# Mutating a nanobody against an archaeal exosome protein

Our target was an exosome protein from unclassified Candidatus Bathyarchaeota, or possibly one domain of it: MHEEKLIKTAEITVFAHATEDEEKVKQAIKRIAPYEHSFEEQRLSGHYEDPITLLKSKISKKKEASDLLSNIISKLSSLDRQTLLDELPNRVDPQGNLFLRLDKQKAFNGKITLHENDPIRIKFKFQLPHKADPSLTIREYIVNLEEDET

Our starting nanobody, numbered sequentially rather than by an antibody scheme, was: QVQLQESGGGLVQAGGSLRVSCAASGRGFSQLSVAWFRQAPGKEREFLAAMRLSGITDYGDSVRGRFTISRDYAKNSVDLQLDGLRPEDTAVYYCAAGRARKDPRNPENVPYWGQGTQVTVSS

Predicted structure:
Amino acid sequence: MHEEKLIKTAEITVFAHATEDEEKVKQAIKRIAPYEHSFEEQRLSGHYEDPITLLKSKISKKKEASDLLSNIISKLSSLDRQTLLDELPNRVDPQGNLFLRLDKQKAFNGKITLHENDPIRIKFKFQLPHKADPSLTIREYIVNLEEDET
Amino acid sequence: QVQLQESGGGLVQAGGSLRVSCAASGRGFSQLSVAWFRQAPGKEREFLAAMRLSGITDYGDSVRGRFTISRDYAKNSVDLQLDGLRPEDTAVYYCAAGRARKDPRNPENVPYWGQGTQVTVSS
Repeated sequence: MHEEKLIKTAEITVFAHATEDEEKVKQAIKRIAPYEHSFEEQRLSGHYEDPITLLKSKISKKKEASDLLSNIISKLSSLDRQTLLDELPNRVDPQGNLFLRLDKQKAFNGKITLHENDPIRIKFKFQLPHKADPSLTIREYIVNLEEDET
Repeated sequence: QVQLQESGGGLVQAGGSLRVSCAASGRGFSQLSVAWFRQAPGKEREFLAAMRLSGITDYGDSVRGRFTISRDYAKNSVDLQLDGLRPEDTAVYYCAAGRARKDPRNPENVPYWGQGTQVTVSS
């Protein structure tokens, strides 16, 4: 039974601050998620002369969204994996969305590290079985990914 | 590198209740399925209860409806509530854990074991 295709989409969101090269920020995303991106850009009001651009990219292909989560889990350190699992109740909502926050600066080198300040945000939309507990089901999904790679 | 330690065993009269607990130390317990087994002298190890990471539980036929497994991820602990105890429930009770993809009802799939805690039920 191949029911592990629970992820429907992923959405990547990141701020590009006025002091940052917007194209370099897009490149950091592409190093983590090497798929075709159609970035949506929204100019926001920063403080005075410091405009901020919100960059969004939606991954609508189920295989790409699933591969993205698999790749992230495989490249996280064991400490970051444990942190993620410990904090899952706070990173999963009742609708089955999993929210990850990754280090934007380290992403330029393809390094995947959990980070809370000015992160690359990734939302994975899961379609969960009827009456399933979202955070426990997503915990099992993540742990199964890790076990498959070893 | 998970180490498991059971506690809460003891002597109880038939019809009574007891809660046995399993505390985990070391890394990775939160990534493992868990199970309880017991073994009476001269008998084979018997599966009692299991809980997968998803929260799905299974119980052995001899204890279904009397025993309840529960898990606390924050405390790295697993409990088994033993109700309606009978003299034939007398045994050493073992906590066990194994990989999430493997069926924890099979003792070959659970490489981590505690030392056991003795439960003795008197008439």

Every structure and every effect on binding here came from a computer model's prediction, not from measurement.

## Ser54Gly

We began in the nanobody's CDR2, where Ser54 became glycine. The starting design had no reliable placement on the target, so we could not say what the serine touched.

The result was a predicted loss, and the starting design remained the running best. The mutant could not be placed reliably either. Glycine may have loosened the loop, but we had no contacts to support that idea.

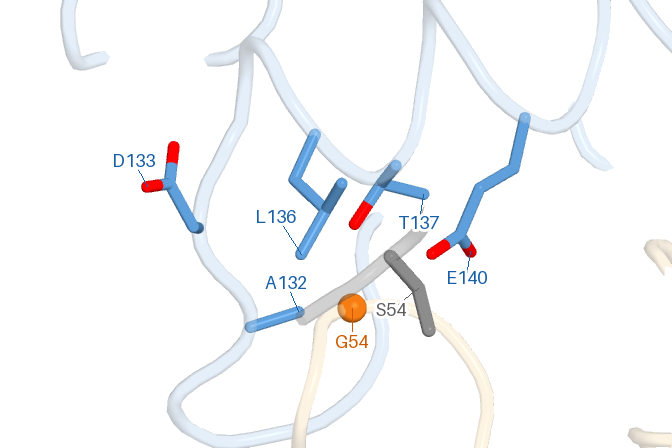
Ser54Gly, with the old side chain in gray, the new residue in orange, and target residues including Leu136, Thr137 and Glu140 in blue. Dashes in these pictures mark polar contacts in a single prediction; the text follows the consensus of the predictions, so the two can differ.

## Arg101Phe

Next, in CDR3, Arg101 became phenylalanine, trading a positive charge for an aromatic ring. Again, the old residue's partners were unknown.

This too gave a predicted loss, so the arginine stayed. Perhaps the charge was useful, though with neither design convincingly docked, that was only a guess.

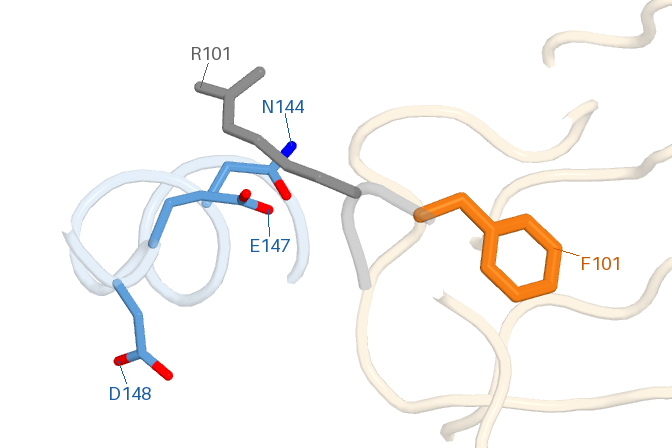
Arg101Phe, shown with target residues Asn144, Glu147 and Asp148.

## Arg99Lys

In the same loop, Arg99 became lysine, which kept the charge on a slimmer side chain. The arginine had no contacts we could trust.

Here we got a predicted gain, and the mutant became the running best. The nanobody now took up a definite position, with Lys99 resting against Glu147 in a helix of the target. Lysine may have fitted beside that acidic residue more easily than arginine's broad guanidinium group, although the modelled contact was packing and not a salt bridge.

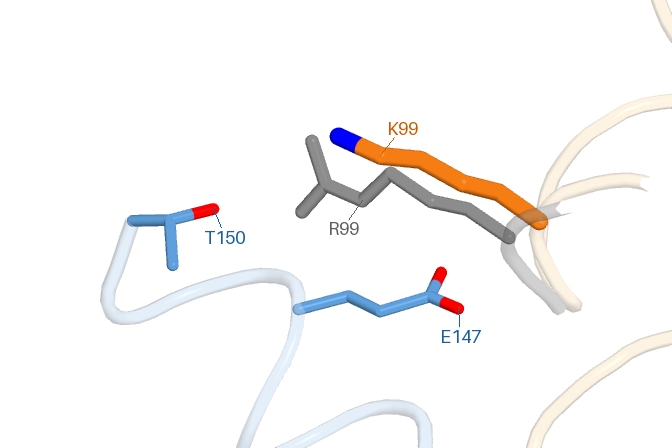
Arg99Lys, with the target's Glu147 and Thr150.

## Gln31Leu

With Lys99 carried forward, we came to CDR1. Gln31 lay against the target's Leu85 and Val143, and it became leucine. Would a hydrophobic side chain suit those hydrophobic neighbors?

The answer was a large predicted loss, and the mutation was dropped. The nanobody no longer had a dependable placement. Greasiness alone seemed insufficient here, and the position probably needed a longer side chain with a polar tip.

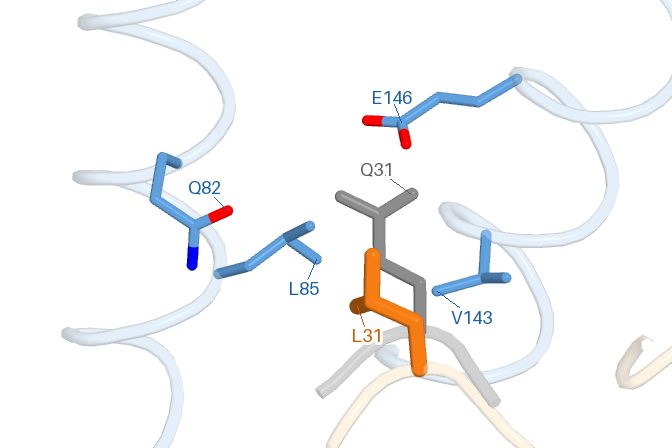
Gln31Leu among target residues Gln82, Leu85, Val143 and Glu146.

## Val110Ile

Back in CDR3, Val110, which had no consistent contact with the target, grew by one carbon into isoleucine.

Predicted binding was essentially unchanged, and the running best kept its valine. Isoleucine found no lasting partner either, as you might expect for a conservative change outside the contact surface.

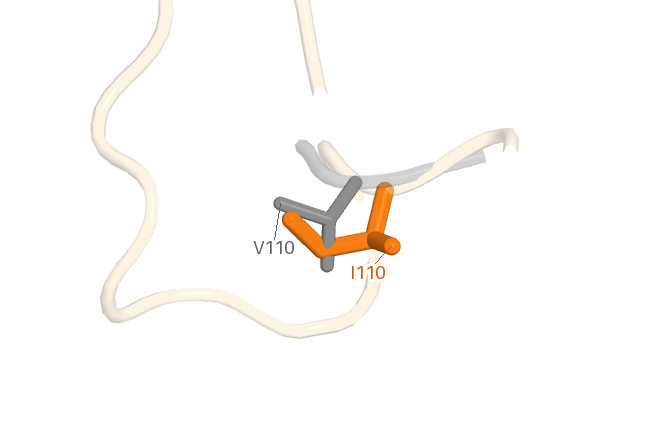
Val110Ile, with no target residue near enough to draw.

## Ser54Lys

In the running best, the nanobody's Ser54 sat against the target's Glu140. This mutant put a lysine there, a positive charge beside a negative one.

It suffered a large predicted loss, so serine stayed. No trustworthy docking remained to inspect, but the long side chain may simply have lacked room. Together with the glycine result, this suggested a preference for a small residue that did not make the backbone too flexible.

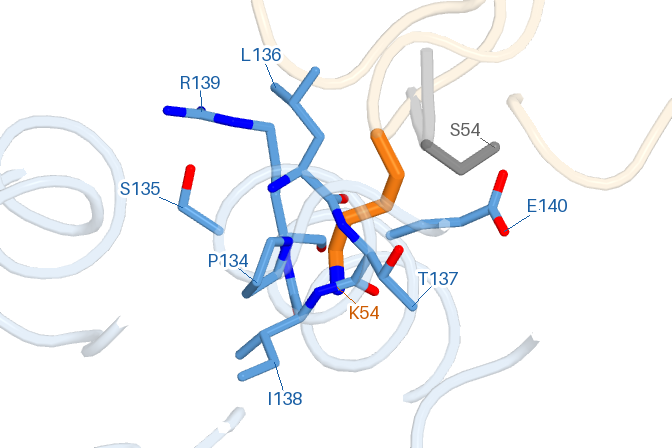
Ser54Lys laid onto the earlier design's pose, with target residues including Leu136, Thr137, Arg139 and Glu140.

## Arg52Tyr

Nearby in CDR2, Arg52 only grazed the target's Glu140. It was replaced by tyrosine.

A large predicted loss followed, and we kept the arginine. The mutant's position on the target became uncertain, which so faint a contact hardly explained. Arginine may have supported the loop's shape or supplied a longer-range attraction to the acidic surface.

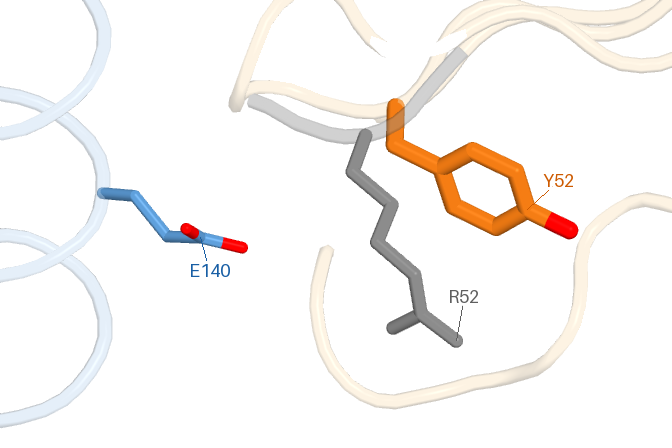
Arg52Tyr beside the target's Glu140.

## Ala100Glu

Ala100, in CDR3, made a backbone hydrogen bond to the target's Glu147. In this mutant it became glutamate.

That brought a large predicted loss, leaving the running best as it was. The model could no longer settle on a binding arrangement. The extra bulk may have disturbed the backbone's close approach, and repulsion from the target's glutamates could have added to the cost.

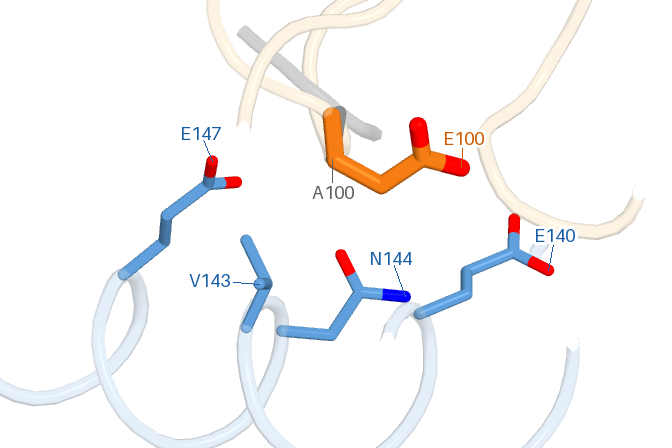
Ala100Glu, with target residues Glu140, Val143, Asn144 and Glu147.

## Ala100Tyr

What about an uncharged residue in the same place? The nanobody's Ala100, with its backbone bond to the target's Glu147, now became tyrosine.

Again the predicted loss was large, and alanine stayed. This mutant also lacked a credible placement. Since tyrosine carried no charge, crowding looked like the simpler explanation for both results.

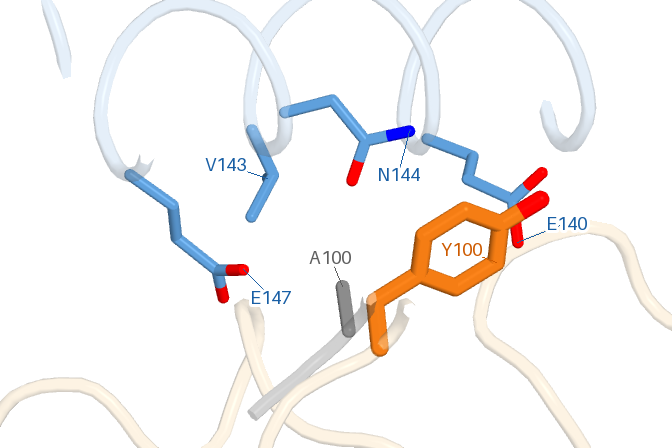
Ala100Tyr superimposed on the earlier design's pose, with the target's Glu140, Val143, Asn144 and Glu147.

## Leu53Gln

Leu53, in CDR2, nestled against the target's Glu140 and Val143. It became glutamine, similar in size but polar.

We saw a large predicted loss and retained the leucine. With the docking now in doubt, no new contacts could be assigned. Leucine had probably covered a nonpolar patch formed by the valine and the carbon stem of the glutamate, where an amide would have given up water for little in return.

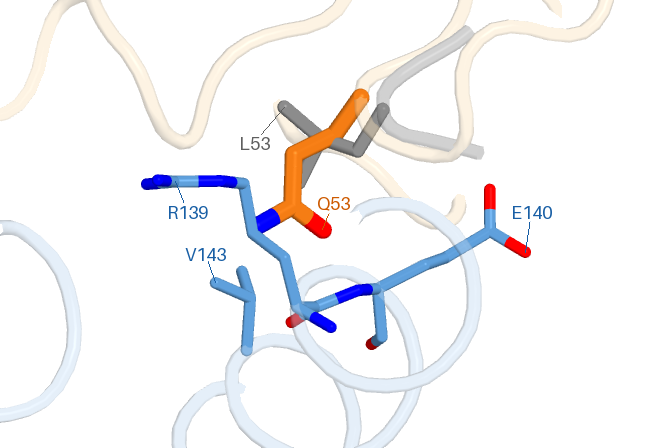
Leu53Gln placed on the earlier design's pose, with target residues Arg139, Glu140 and Val143.

## Gly55Ile

Two residues along, the nanobody's Gly55 just brushed the target's Leu136. It became isoleucine, a branched hydrophobic residue.

The mutant was set aside after a large predicted loss. It had no well-defined position on the target. Glycine allows backbone angles that isoleucine strongly resists, so the CDR2 turn may have been distorted, or the new side chain may not have fitted.

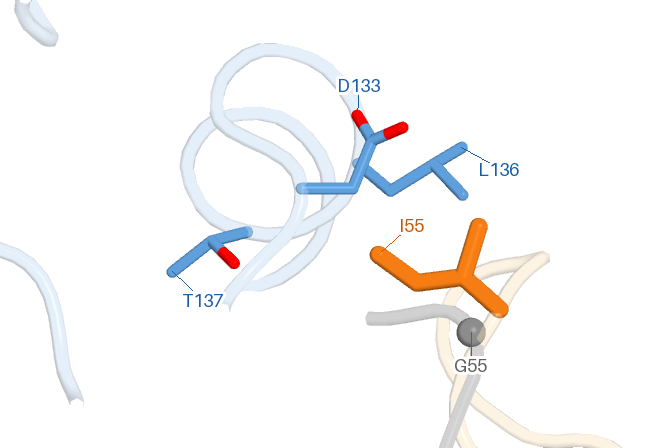
Gly55Ile overlaid on the earlier design's pose, with the target's Asp133, Leu136 and Thr137.

## Arg101His

By now we could see what the nanobody's Arg101 did. It formed salt bridges with the target's Glu3 and Asp148, leaned on Asn144 and Asp148, and made a backbone hydrogen bond to Glu147. Here it became histidine.

The exchange produced a large predicted loss and was not kept. No reliable complex emerged. Histidine, like the earlier phenylalanine, offered a ring with little or no charge, so both results pointed toward a need for a flexible, positive side chain.

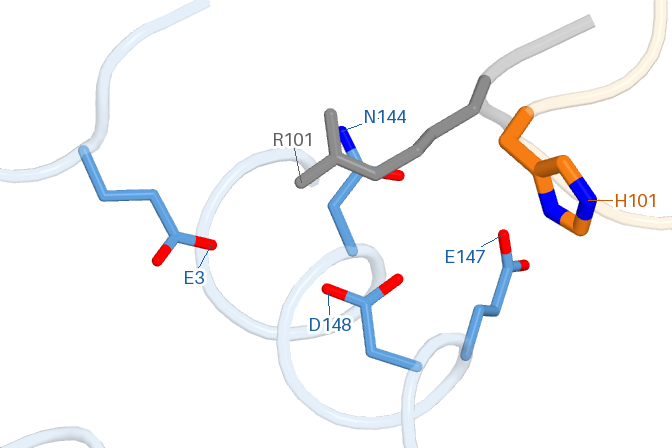
Arg101His, shown with target residues Glu3, Asn144, Glu147 and Asp148.

## Gln31Arg

We then returned to the nanobody's Gln31, still lying against the target's Leu85 and Val143. This time it became arginine.

The predicted gain was large, and this mutant took over as the running best. Arg31 preserved both packing contacts while adding a hydrogen bond to the target's Gln82 and a salt bridge with Glu146. Its carbon stem apparently served the hydrophobic patch while its charged tip reached the polar residues beyond. Leucine could have done only the first of those jobs.

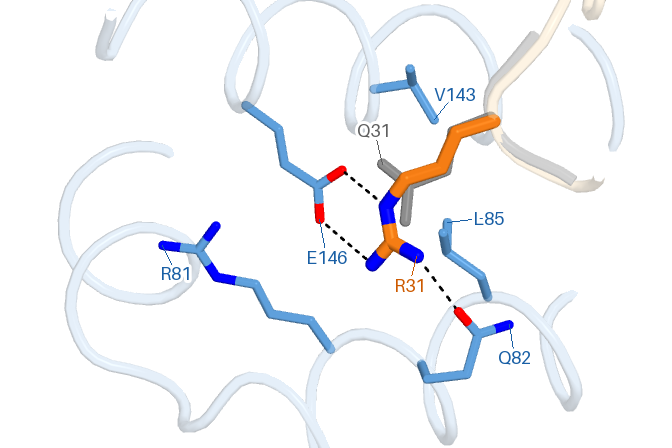
Gln31Arg among the target's Arg81, Gln82, Leu85, Val143 and Glu146.

## Lys102Gly

With Arg31 and Lys99 in place, the next mutation turned CDR3's Lys102 into glycine. The lysine had no persistent partner on the target.

The prediction hardly moved, and the running best stood. Glycine made no regular contact either. Apparently, not every positive charge in this loop mattered to the interface.

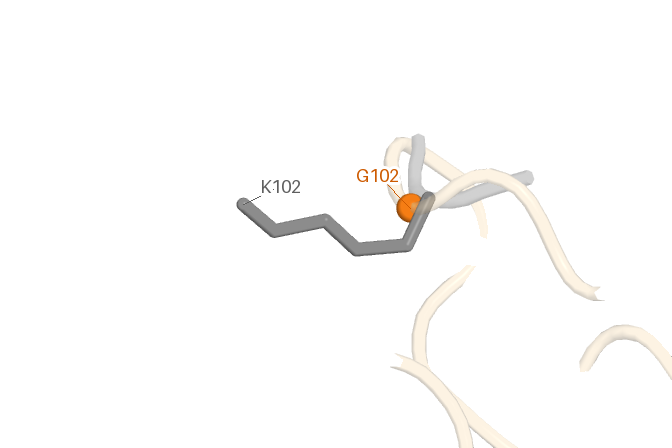
Lys102Gly, with no target residue within drawing distance.

## Ile56Val

Ile56, in CDR2, likewise made no sustained contact with the target. It was trimmed by one carbon to valine.

This yielded a predicted gain, and Val56 joined the running best. The valine did not engage the target steadily either, so contacts did not explain the result. An indirect effect on the neighboring loop residues was one possibility.

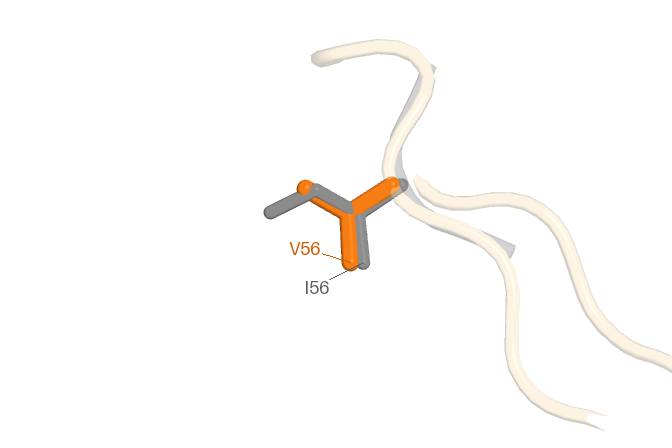
Ile56Val, with no target residue close enough to be shown.

## Ala100Arg

The nanobody's Ala100 still held its backbone hydrogen bond to the target's Glu147. How would arginine fare there, among acidic neighbors?

It gave a large predicted loss, and alanine was retained. Once more the docking became unreliable. Negative, aromatic and positive replacements had now all lost heavily, which suggested that size mattered more than charge at this position.

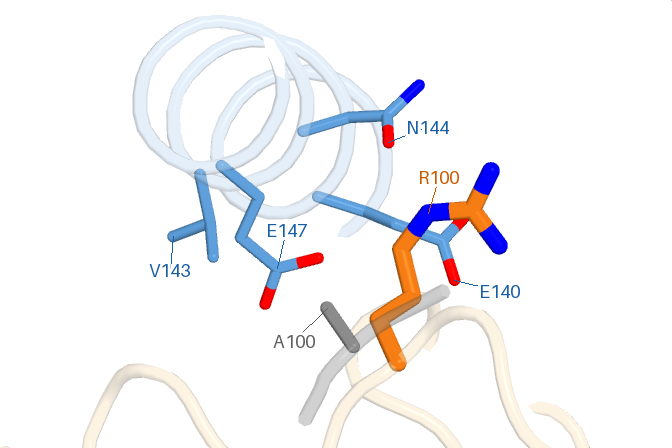
Ala100Arg, with target residues Glu140, Val143, Asn144 and Glu147.

## Arg101Lys

In the current running best, Arg101 lay against the target's Asn144, made a backbone hydrogen bond to Glu147 and formed a salt bridge with Asp148. It became lysine.

There was no appreciable predicted gain or loss, so arginine stayed. Lys101 reproduced those interactions and also rested against Glu147. Set beside phenylalanine and histidine, it supported the inference that this position needed reach and a positive charge, which either basic residue could supply.

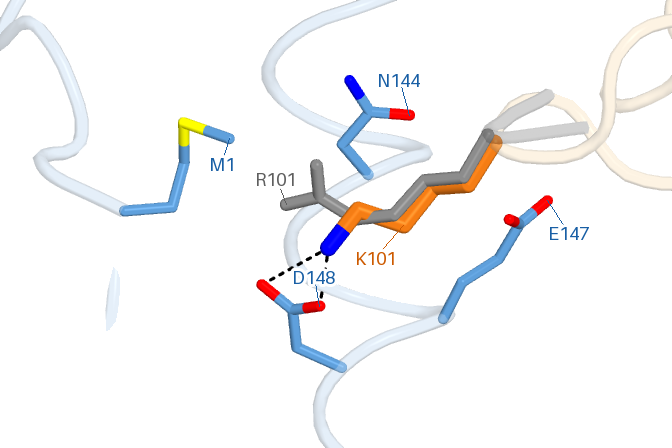
Arg101Lys, with the target's Met1, Asn144, Glu147 and Asp148.

## Gln31Arg/Ile56Val/Arg99Lys

The overall best design carried Gln31Arg/Ile56Val/Arg99Lys. It showed a large predicted gain over the start, and its interface was modelled with confidence.

Its sequence was: QVQLQESGGGLVQAGGSLRVSCAASGRGFSRLSVAWFRQAPGKEREFLAAMRLSGVTDYGDSVRGRFTISRDYAKNSVDLQLDGLRPEDTAVYYCAAGKARKDPRNPENVPYWGQGTQVTVSS

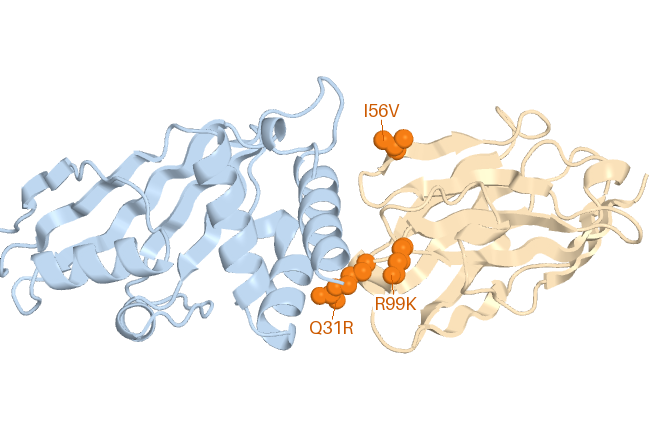
The whole final complex, with the target in pale blue, the nanobody in pale orange, and the Gln31Arg/Ile56Val/Arg99Lys side chains as orange spheres.

## What the predictions favored

So what did this target want from a binder? The site was largely helical, with acidic residues beside a hydrophobic patch, and the predictions favored long, positive side chains at particular nanobody positions. Arg31 lay across the target's Leu85 and Val143 to reach Gln82 and Glu146. At position 99, lysine was preferred to arginine and sat against the target's Glu147. At position 101, either arginine or lysine paired with the target's Asp148.

Elsewhere, the predictions favored a close fit. The nanobody's hydrophobic Leu53 met the target's Arg139, Glu140 and Val143. Small residues suited nanobody positions 54 and 100, with serine against the target's Glu140 and alanine making a backbone hydrogen bond to Glu147. The framework's Tyr73 also rested on the target's Leu136 and Arg139, though no mutant tested its importance. In CDR2, Arg52, Gly55 and Val56 were favored despite little or no direct contact.

The predictions argued against bulky residues at nanobody positions 54, 55 and 100, and against glycine at 54, leucine at 31, glutamine at 53, and rings in place of arginine at 52 and 101. Even on this acidic surface, added positive charge brought large predicted losses at 54 and 100. It seemed to help only where the side chain had both room to fit and a partner within reach.